Mutants of a nanobody against the UPF0250 protein SAMN02949497_4546

The target was the UPF0250 protein SAMN02949497_4546 from Gammaproteobacteria: MSHASPLQFPCEFPIKAFGLDNGGFTQLVAEIARRHAPGLDDEAVTSRPSKGGKYLSVTLLIQAENQAQLDAIYRDLSACAEVVMAL

The starting binder was this nanobody, numbered sequentially along its chain: QWQLVESGGGLVQAGGSLRLSCTASGFTISTYVTAWYRQTAGNEREWVAFINRIGVTNYAKSVKGRFTISRDNAKNTVYLQMNSLKPEDTAVYYCATRDGESIDIDAFKYWGQGTPVTVSS

Co-folded model of the target and the binder:
């Protein structure tokens, strides 16, 4: 079932992913996003500890071209065992 | 002032369908990330699905292909269409909202009261 996107593409869209900080989580999340957004530069990927310091919050600033691209990134993040939540 | 009210739960036979509703009052639901969770007695709440501010959806592996989350902005309501129900889907279902900007993984701030779903074999 499809639904209308409220976004006008192309646009910048922030995707936020949470996972344990194992020294490689930021790079893993960025690699997943680059499967569908190969132009994602390093400056568009930021990370910060979440409350309590247990989890790392990684923000990807995606130059999104269409809804299917965003859907694909979220699908792959959800399939990744290291990703506790993607918003 | 802010409220989320779930409805649509009930008793259904395995293989059946239910549609749950989560209606917000006091705020515009589409400006937040909305998720469905479920809980069985003695266990932690289990994430089921979310819909974000731009309508992107995602599902727990256990329900993917059977459940569909959707939003009707005019009715300020998020739905969970549950098809091909199994006895293991028996739980109290909750909707909750969070700010998408928070770096806190536990940032679901507003929760409904829950609507019970029982799936009999």
């Amino acid at each position: 079932m499809s639904h209308a996107s409220p976004l006008q593409f192309p646009c910048e869209f922030p995707i936020k992913a949470f996972g344990l900080d194992n020294g490689g989580f930021t790079q893993l999340v960025a690699e997943i996003a680059r499967r569908h957004a190969p132009g994602l530069d390093d400056e568009a990927v930021t990370s910060r500890p979440s409350k309590g310091g247990k989890y790392l919050s990684v923000t990807l600033l995606i130059q999104a071209e269409n809804q299917a691209q965003l859907d694909a990134i979220y699908r792959d993040l959800s399939a990744c065992a290291e990703v506790v939540m993607a918003l | 002032q802010w409220q989320l009210v779930e409805s649509g739960g009930g008793l259904v036979q395995a293989g059946g369908s239910l549609r749950l509703s989560c209606t917000a009052s006091g705020f515009t639901i589409s400006t937040y990330v909305t998720a469905w969770y479920r809980q069985t007695a003695g266990n932690e709440r289990e994430w089921v699905a979310f819909i974000n501010r731009i309508g992107v959806t995602n599902y727990a592996k256990s329900v993917k292909g059977r459940f569909t989350i959707s939003r009707d902005n005019a009715k300020n309501t998020v739905y969970l269409q549950m098809n091909s129900l199994k006895p293991e889907d028996t739980a109290v279902y909750y909707c909750a909202t969070r700010d998408g900007e928070s770096i806190d993984i536990d940032a679901f701030k507003y929760w409904g009261q829950g609507t019970p779903v029982t799936v009999s074999s």

All structures and outcomes below were computed from predicted interfaces rather than measured.

When Gly55 to Ser and Asp104 to Leu were put into the binder, predicted affinity for the target fell. Neither the starting nanobody nor this mutant could be placed reliably on the target, so no contact explained the loss. The starting sequence remained the working design.

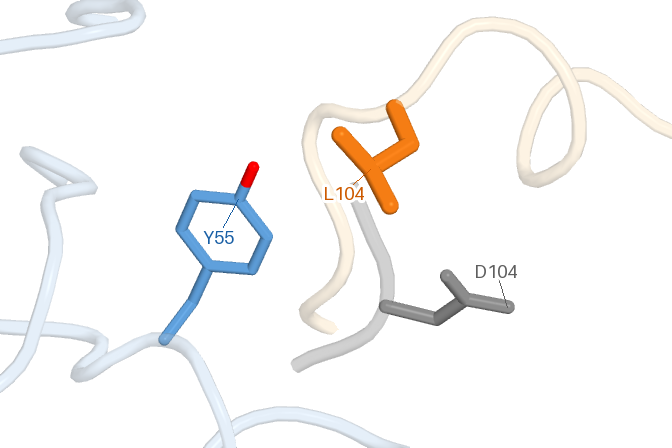
Asp104 to Leu is shown near target Tyr55, with the old binder laid onto the new pose, the old side chain gray, the new one orange and the target blue. Each close-up shows one of several predicted models, with close polar atoms joined by dashes; the text goes by what most predictions agree on, which may be fewer bonds.

In comparison to the working design, the binder carrying Val56 to Tyr showed essentially no change in predicted affinity. An aromatic ring at this CDR2 position left the binding mode unresolved, and the mutation was not kept.

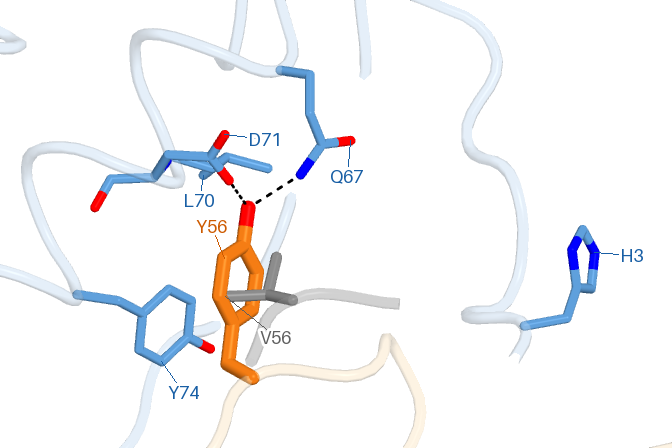
Val56 to Tyr is shown with target His3, Gln67, Leu70, Asp71 and Tyr74.

The interaction made by the mutant with Asn58 to His and Ile103 to Tyr kept roughly the predicted strength of the working design. With rings added to both CDR2 and CDR3, the binder's placement was still uncertain. Neither mutation was retained.

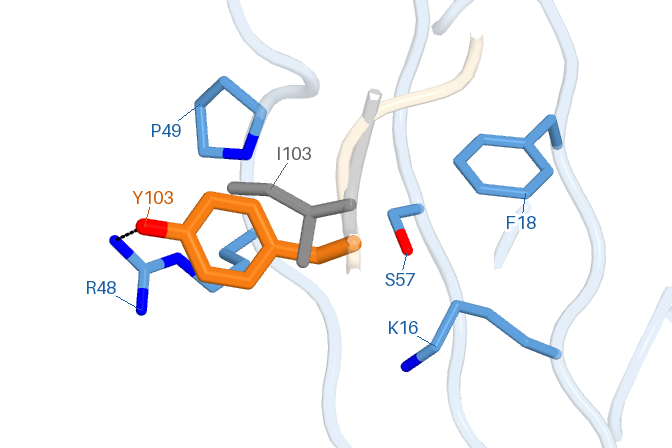
Ile103 to Tyr is shown with target Lys16, Phe18, Arg48, Pro49 and Ser57.

The Asp104 to Glu mutant, set against the working design, was a weaker predicted binder and was discarded. The mutation lengthened a CDR3 side chain while preserving its charge, but without a dependable pose the cause of the loss was unclear.

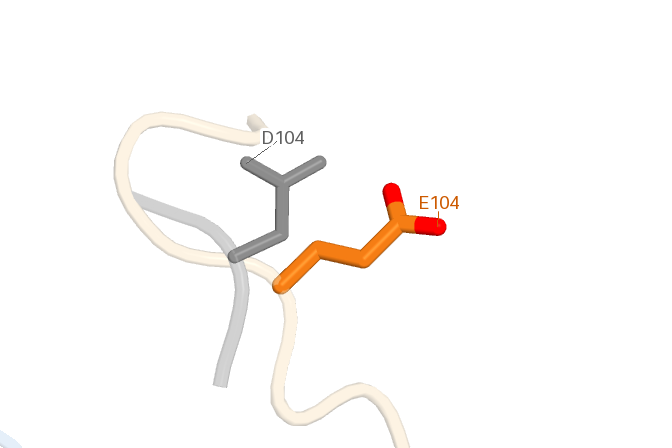
Asp104 to Glu is shown with the old binder laid onto the new pose.

With Val56 to Asp and Asp104 to Glu together, computed affinity diminished versus the working design. The extra negative charge in CDR2 produced no trustworthy complex to interpret, and the pair was dropped.

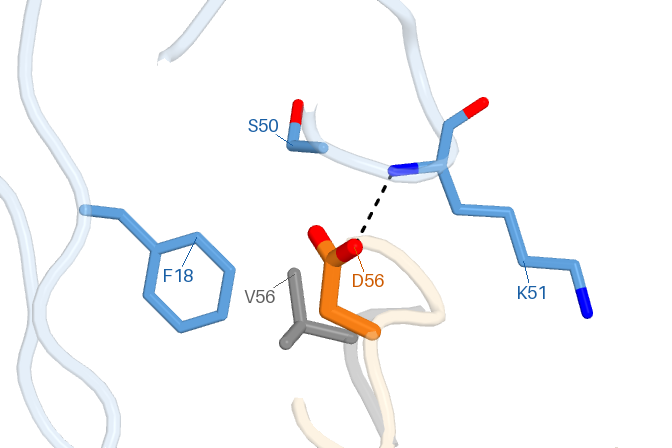
Val56 to Asp is shown near target Phe18, Ser50 and Lys51, with the old binder laid onto the new pose.

When Val56 to Asn and Thr57 to Gln were introduced, predicted affinity held about level. These neighboring CDR2 amides could donate and accept hydrogen bonds, but no partners could be assigned with confidence. The working design stayed as it was.

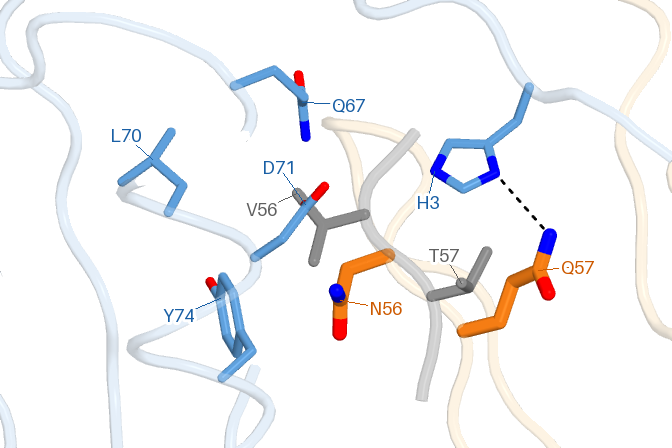
Val56 to Asn and Thr57 to Gln are shown with target His3, Gln67, Leu70, Asp71 and Tyr74.

Compared with the working design, the binder carrying Phe50 to Arg and Gly100 to Ala showed a large gain in predicted affinity. A well-defined pose emerged, with Arg50 of CDR2 resting against target Met85 and Ala100 of CDR3 grazing target Lys16 and Leu87. The long aliphatic stem of arginine may have suited the methionine, and alanine may have restrained the loop, but their contributions could not be separated. This mutant became the working design.

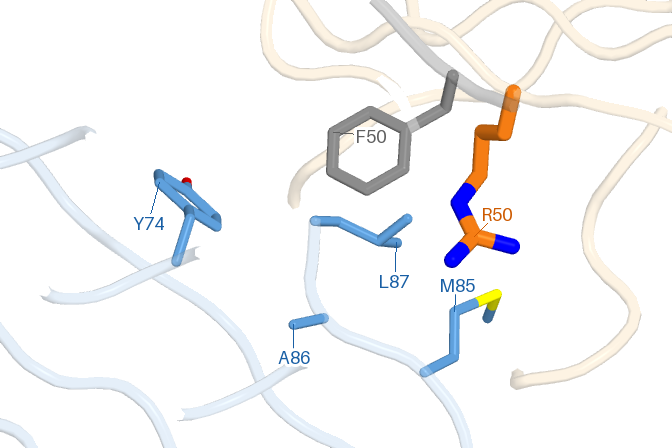
Phe50 to Arg is shown with target Tyr74, Met85, Ala86 and Leu87.

The modelled interaction of the Arg98 to Phe mutant lost much of its strength against the working design. Arg98 in CDR3 had lain against target Leu87, whereas with phenylalanine the pose became unreliable. Although leucine is a hydrophobic partner, a rigid ring apparently could not replace the flexible, charged arginine, which was kept.

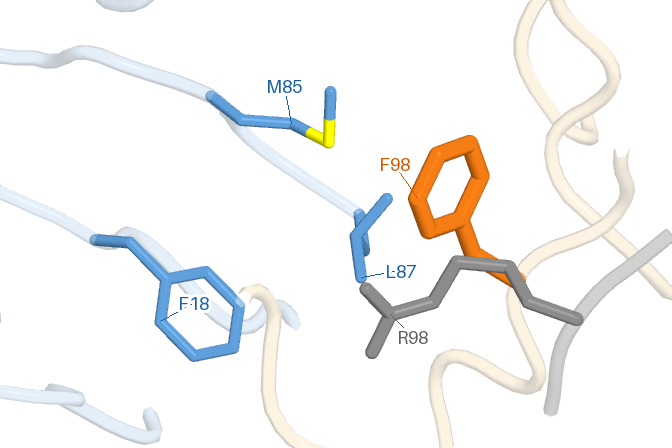
Arg98 to Phe is shown with target Phe18, Met85 and Leu87.

The mutant with Ile54 to Tyr and Asp104 to Tyr, set against the working design, was a far weaker predicted binder. Ile54 of CDR2 had nestled among target Leu7, Phe13, Leu70 and Tyr74, with a backbone hydrogen bond to target His3, while Asp104 had touched target Lys51. The mutant had no dependable pose and was rejected. Crowding of the hydrophobic patch or loss of an acid beside the lysine could have been responsible.

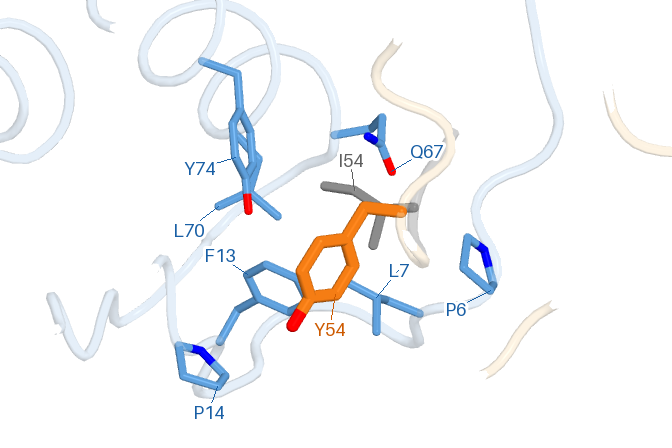
Ile54 to Tyr is laid onto the earlier pose among target residues including Leu7, Phe13, Leu70 and Tyr74.

With Glu101 to Lys and Asp104 to Lys, computed affinity diminished sharply versus the working design. The original CDR3 acids had sat near positive charges, Glu101 brushing target Pro14 and Lys16, and Asp104 meeting target Lys51. Reversing both charges plausibly introduced repulsion. The binding mode became uncertain, and neither lysine was kept.

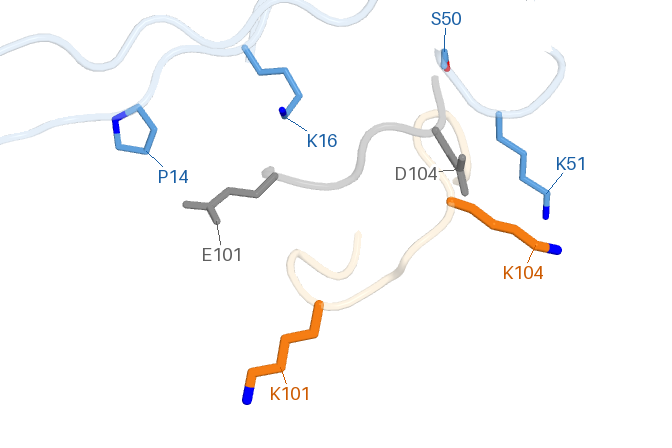
Glu101 to Lys and Asp104 to Lys are laid onto the earlier pose near target Pro14, Lys16, Ser50 and Lys51.

When Ser102 to Trp was put into the binder, predicted affinity fell steeply. The CDR3 serine had made only glancing contact with target Lys16 and Phe18, and the mutant could not be positioned reliably. The bulky indole may have disturbed the loop's conformation, and serine stayed.

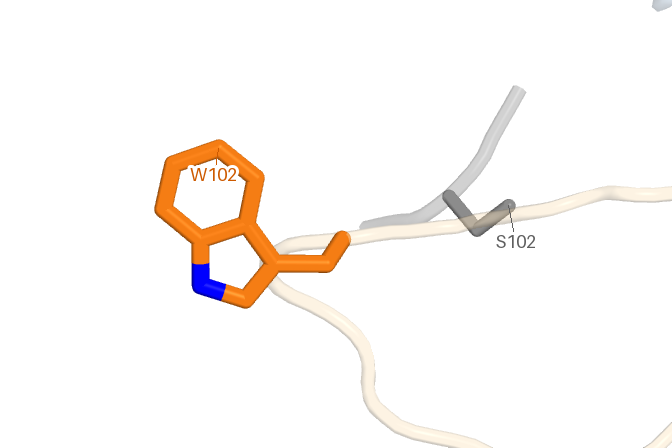
Ser102 to Trp is shown with the mutant laid onto the earlier pose.

In comparison to the working design, the binder carrying Val56 to Tyr and Asp104 to Glu showed a gain in predicted affinity. Valine had touched only Tyr74 of the target helix, while tyrosine also reached Arg75. Glu104 kept the contact with target Lys51, hydrogen-bonded to its backbone and met target Ser50, presumably through its longer reach. Nearby, binder Ile103 gained contact with target Arg48, and binder Ile105 lost a backbone hydrogen bond to target Ser50. Neither mutation had helped the starting sequence, but both now entered the working design.

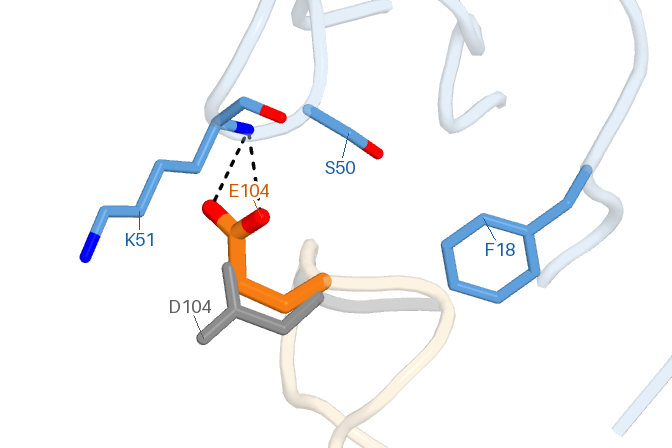
Asp104 to Glu is shown with target Phe18, Ser50 and Lys51.

The interaction made by the mutant with Asn52 to Tyr and Glu101 to Leu lost a great deal of predicted strength against the working design. In CDR2, Tyr52 pressed against target Tyr74, Ala86 and Leu87, a surface the asparagine had only skimmed. Leu101 lay on target Pro14 but no longer approached Lys16. Binder Ile105 gained contact with target Met85 as binder Arg50 lost it, and binder Ile103 lost its contacts with target Ser50 and Ser57. The new packing seemingly came at the expense of more useful interactions, and the pair was discarded.

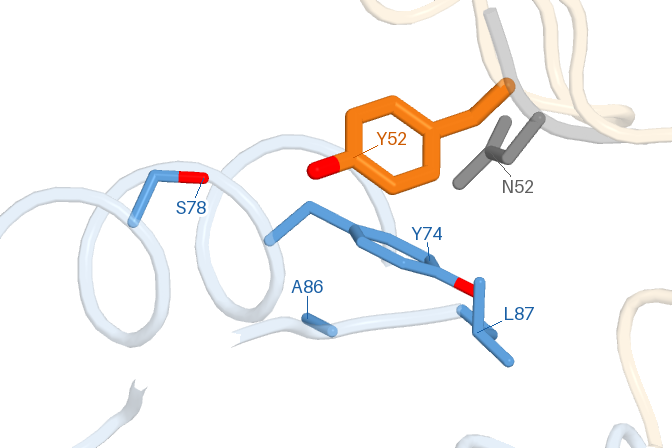
Asn52 to Tyr is shown with target Tyr74, Ser78, Ala86 and Leu87.

The mutant with Arg98 to Leu and Ile105 to Asn, set against the working design, was a far weaker predicted binder. Arg98 had rested on target Leu87, and Ile105 of CDR3 on target Phe18, Tyr55 and Val84. The mutant adopted a different pose, with Leu98 just reaching target Val84 and Met85, and Asn105 grazing target Lys51 and Gly52. One or both original residues probably anchored the loop, and both were retained.

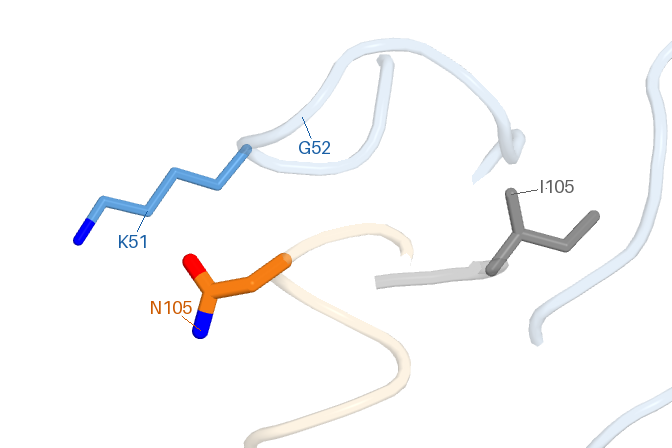
Ile105 to Asn is shown near target Lys51 and Gly52, with the old binder laid onto the new pose.

With Ile103 to Asp, computed affinity improved over the working design. Aspartate preserved the packing against target Arg48 and Ser57 and the backbone hydrogen bond to target Ser50, while adding a salt bridge to target Lys16 and a hydrogen bond to Ser57. A carboxylate appeared to suit this basic, polar site better than a hydrocarbon. Along the binder loop, Glu104 gave up its packing against target Ser50 and Lys51, Ile105 regained its backbone bond to that serine and touched the lysine, and Asp106 formed a salt bridge with the same lysine. Asp103 joined the working design.

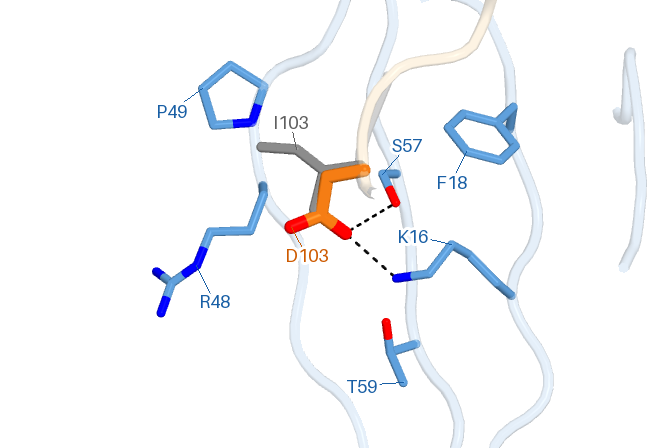
Ile103 to Asp is shown with target Lys16, Phe18, Arg48, Pro49, Ser57 and Thr59.

When Ile105 to Val was introduced, predicted affinity held about level. The shorter side chain lost target Val84 but still met target Phe18, Lys51 and Tyr55, and the backbone bond to target Ser50 survived. The Val84 contact thus seemed dispensable, although isoleucine stayed in the working design.

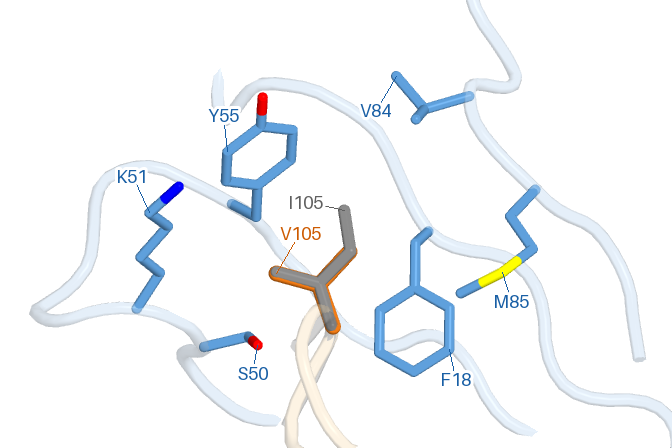
Ile105 to Val is shown with target Phe18, Ser50, Lys51, Tyr55, Val84 and Met85.

Compared with the working design, the binder carrying Ile105 to Thr showed a loss of predicted affinity. Threonine still touched target Phe18 and Tyr55 but lost Lys51, Val84 and the backbone bond to Ser50. New contacts from binder Arg50, Arg53 and Asp103 to target Leu87, Pro14 and Arg48, respectively, did not compensate. Since valine is similar in size, the likely problem was a polar hydroxyl in a hydrophobic site. The mutation was dropped.

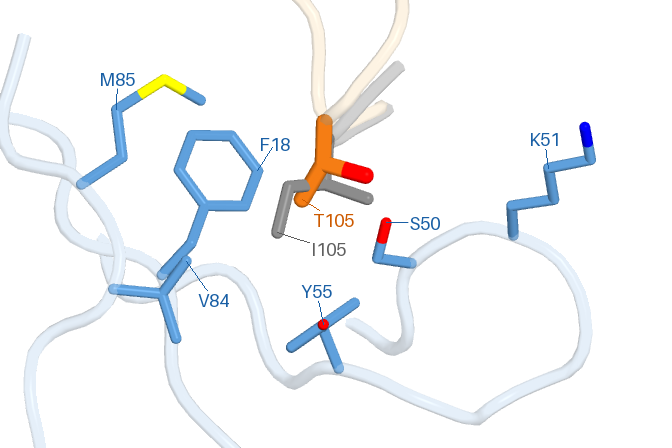
Ile105 to Thr is shown with target Phe18, Ser50, Lys51, Tyr55, Val84 and Met85.

The interaction made by the Tyr56 to Val mutant kept approximately the predicted strength of the working design. Tyrosine had spanned target Asp71, Tyr74 and Arg75, whereas valine met only Tyr74. This suggested that the earlier paired gain owed more to Glu104, although Asp103 had since changed the background. Tyr56 was left in place.

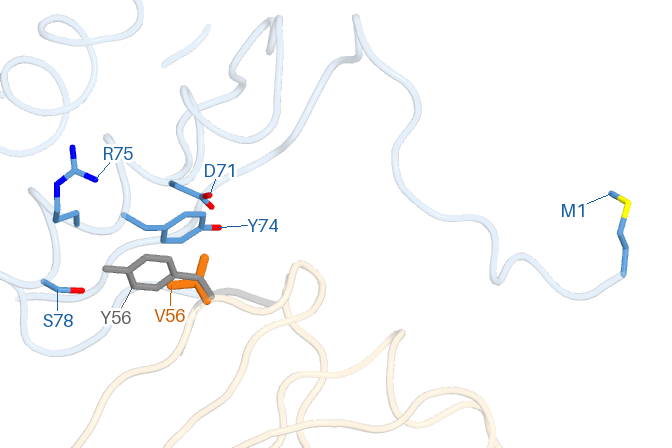
Tyr56 to Val is shown with target Met1, Asp71, Tyr74, Arg75 and Ser78.

The best design, predicted to bind far better than the start, carried Phe50 to Arg, Val56 to Tyr, Gly100 to Ala, Ile103 to Asp and Asp104 to Glu: QWQLVESGGGLVQAGGSLRLSCTASGFTISTYVTAWYRQTAGNEREWVARINRIGYTNYAKSVKGRFTISRDNAKNTVYLQMNSLKPEDTAVYYCATRDAESDEIDAFKYWGQGTPVTVSS

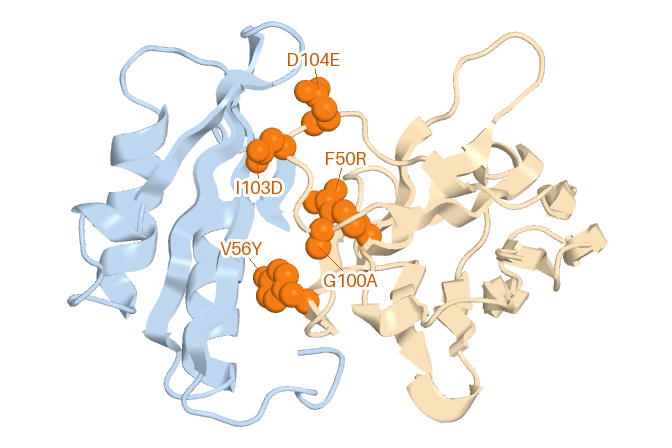
The whole final complex is shown with the target pale blue, the binder pale orange and the side chains that differ from the start as orange spheres.

Against this target, the predictions favored an acidic CDR3, with Asp103 facing target Lys16 and Ser57, and Glu104 and Asp106 engaging target Lys51. They also favored branched hydrophobic side chains, namely isoleucine or valine at binder position 105 against target Phe18 and Tyr55, and binder Ile54 among target Leu7, Phe13, Leu70 and Tyr74. Binder Arg50, introduced together with Ala100, covered target Met85, while binder Val33 and Arg98 covered target Leu87. Binder Arg53 on target Phe13 and a hydrogen bond from binder Asn58 to target Ser78 rounded out the interface, and binder position 56 accepted either tyrosine or valine.

The predictions disfavored phenylalanine at binder position 98, tryptophan at 102 and a polar side chain at 105. On the less direct evidence of paired mutations, they also argued against lysines at 101 and 104, tyrosines at 54 and 104, and tyrosine at 52 with leucine at 101.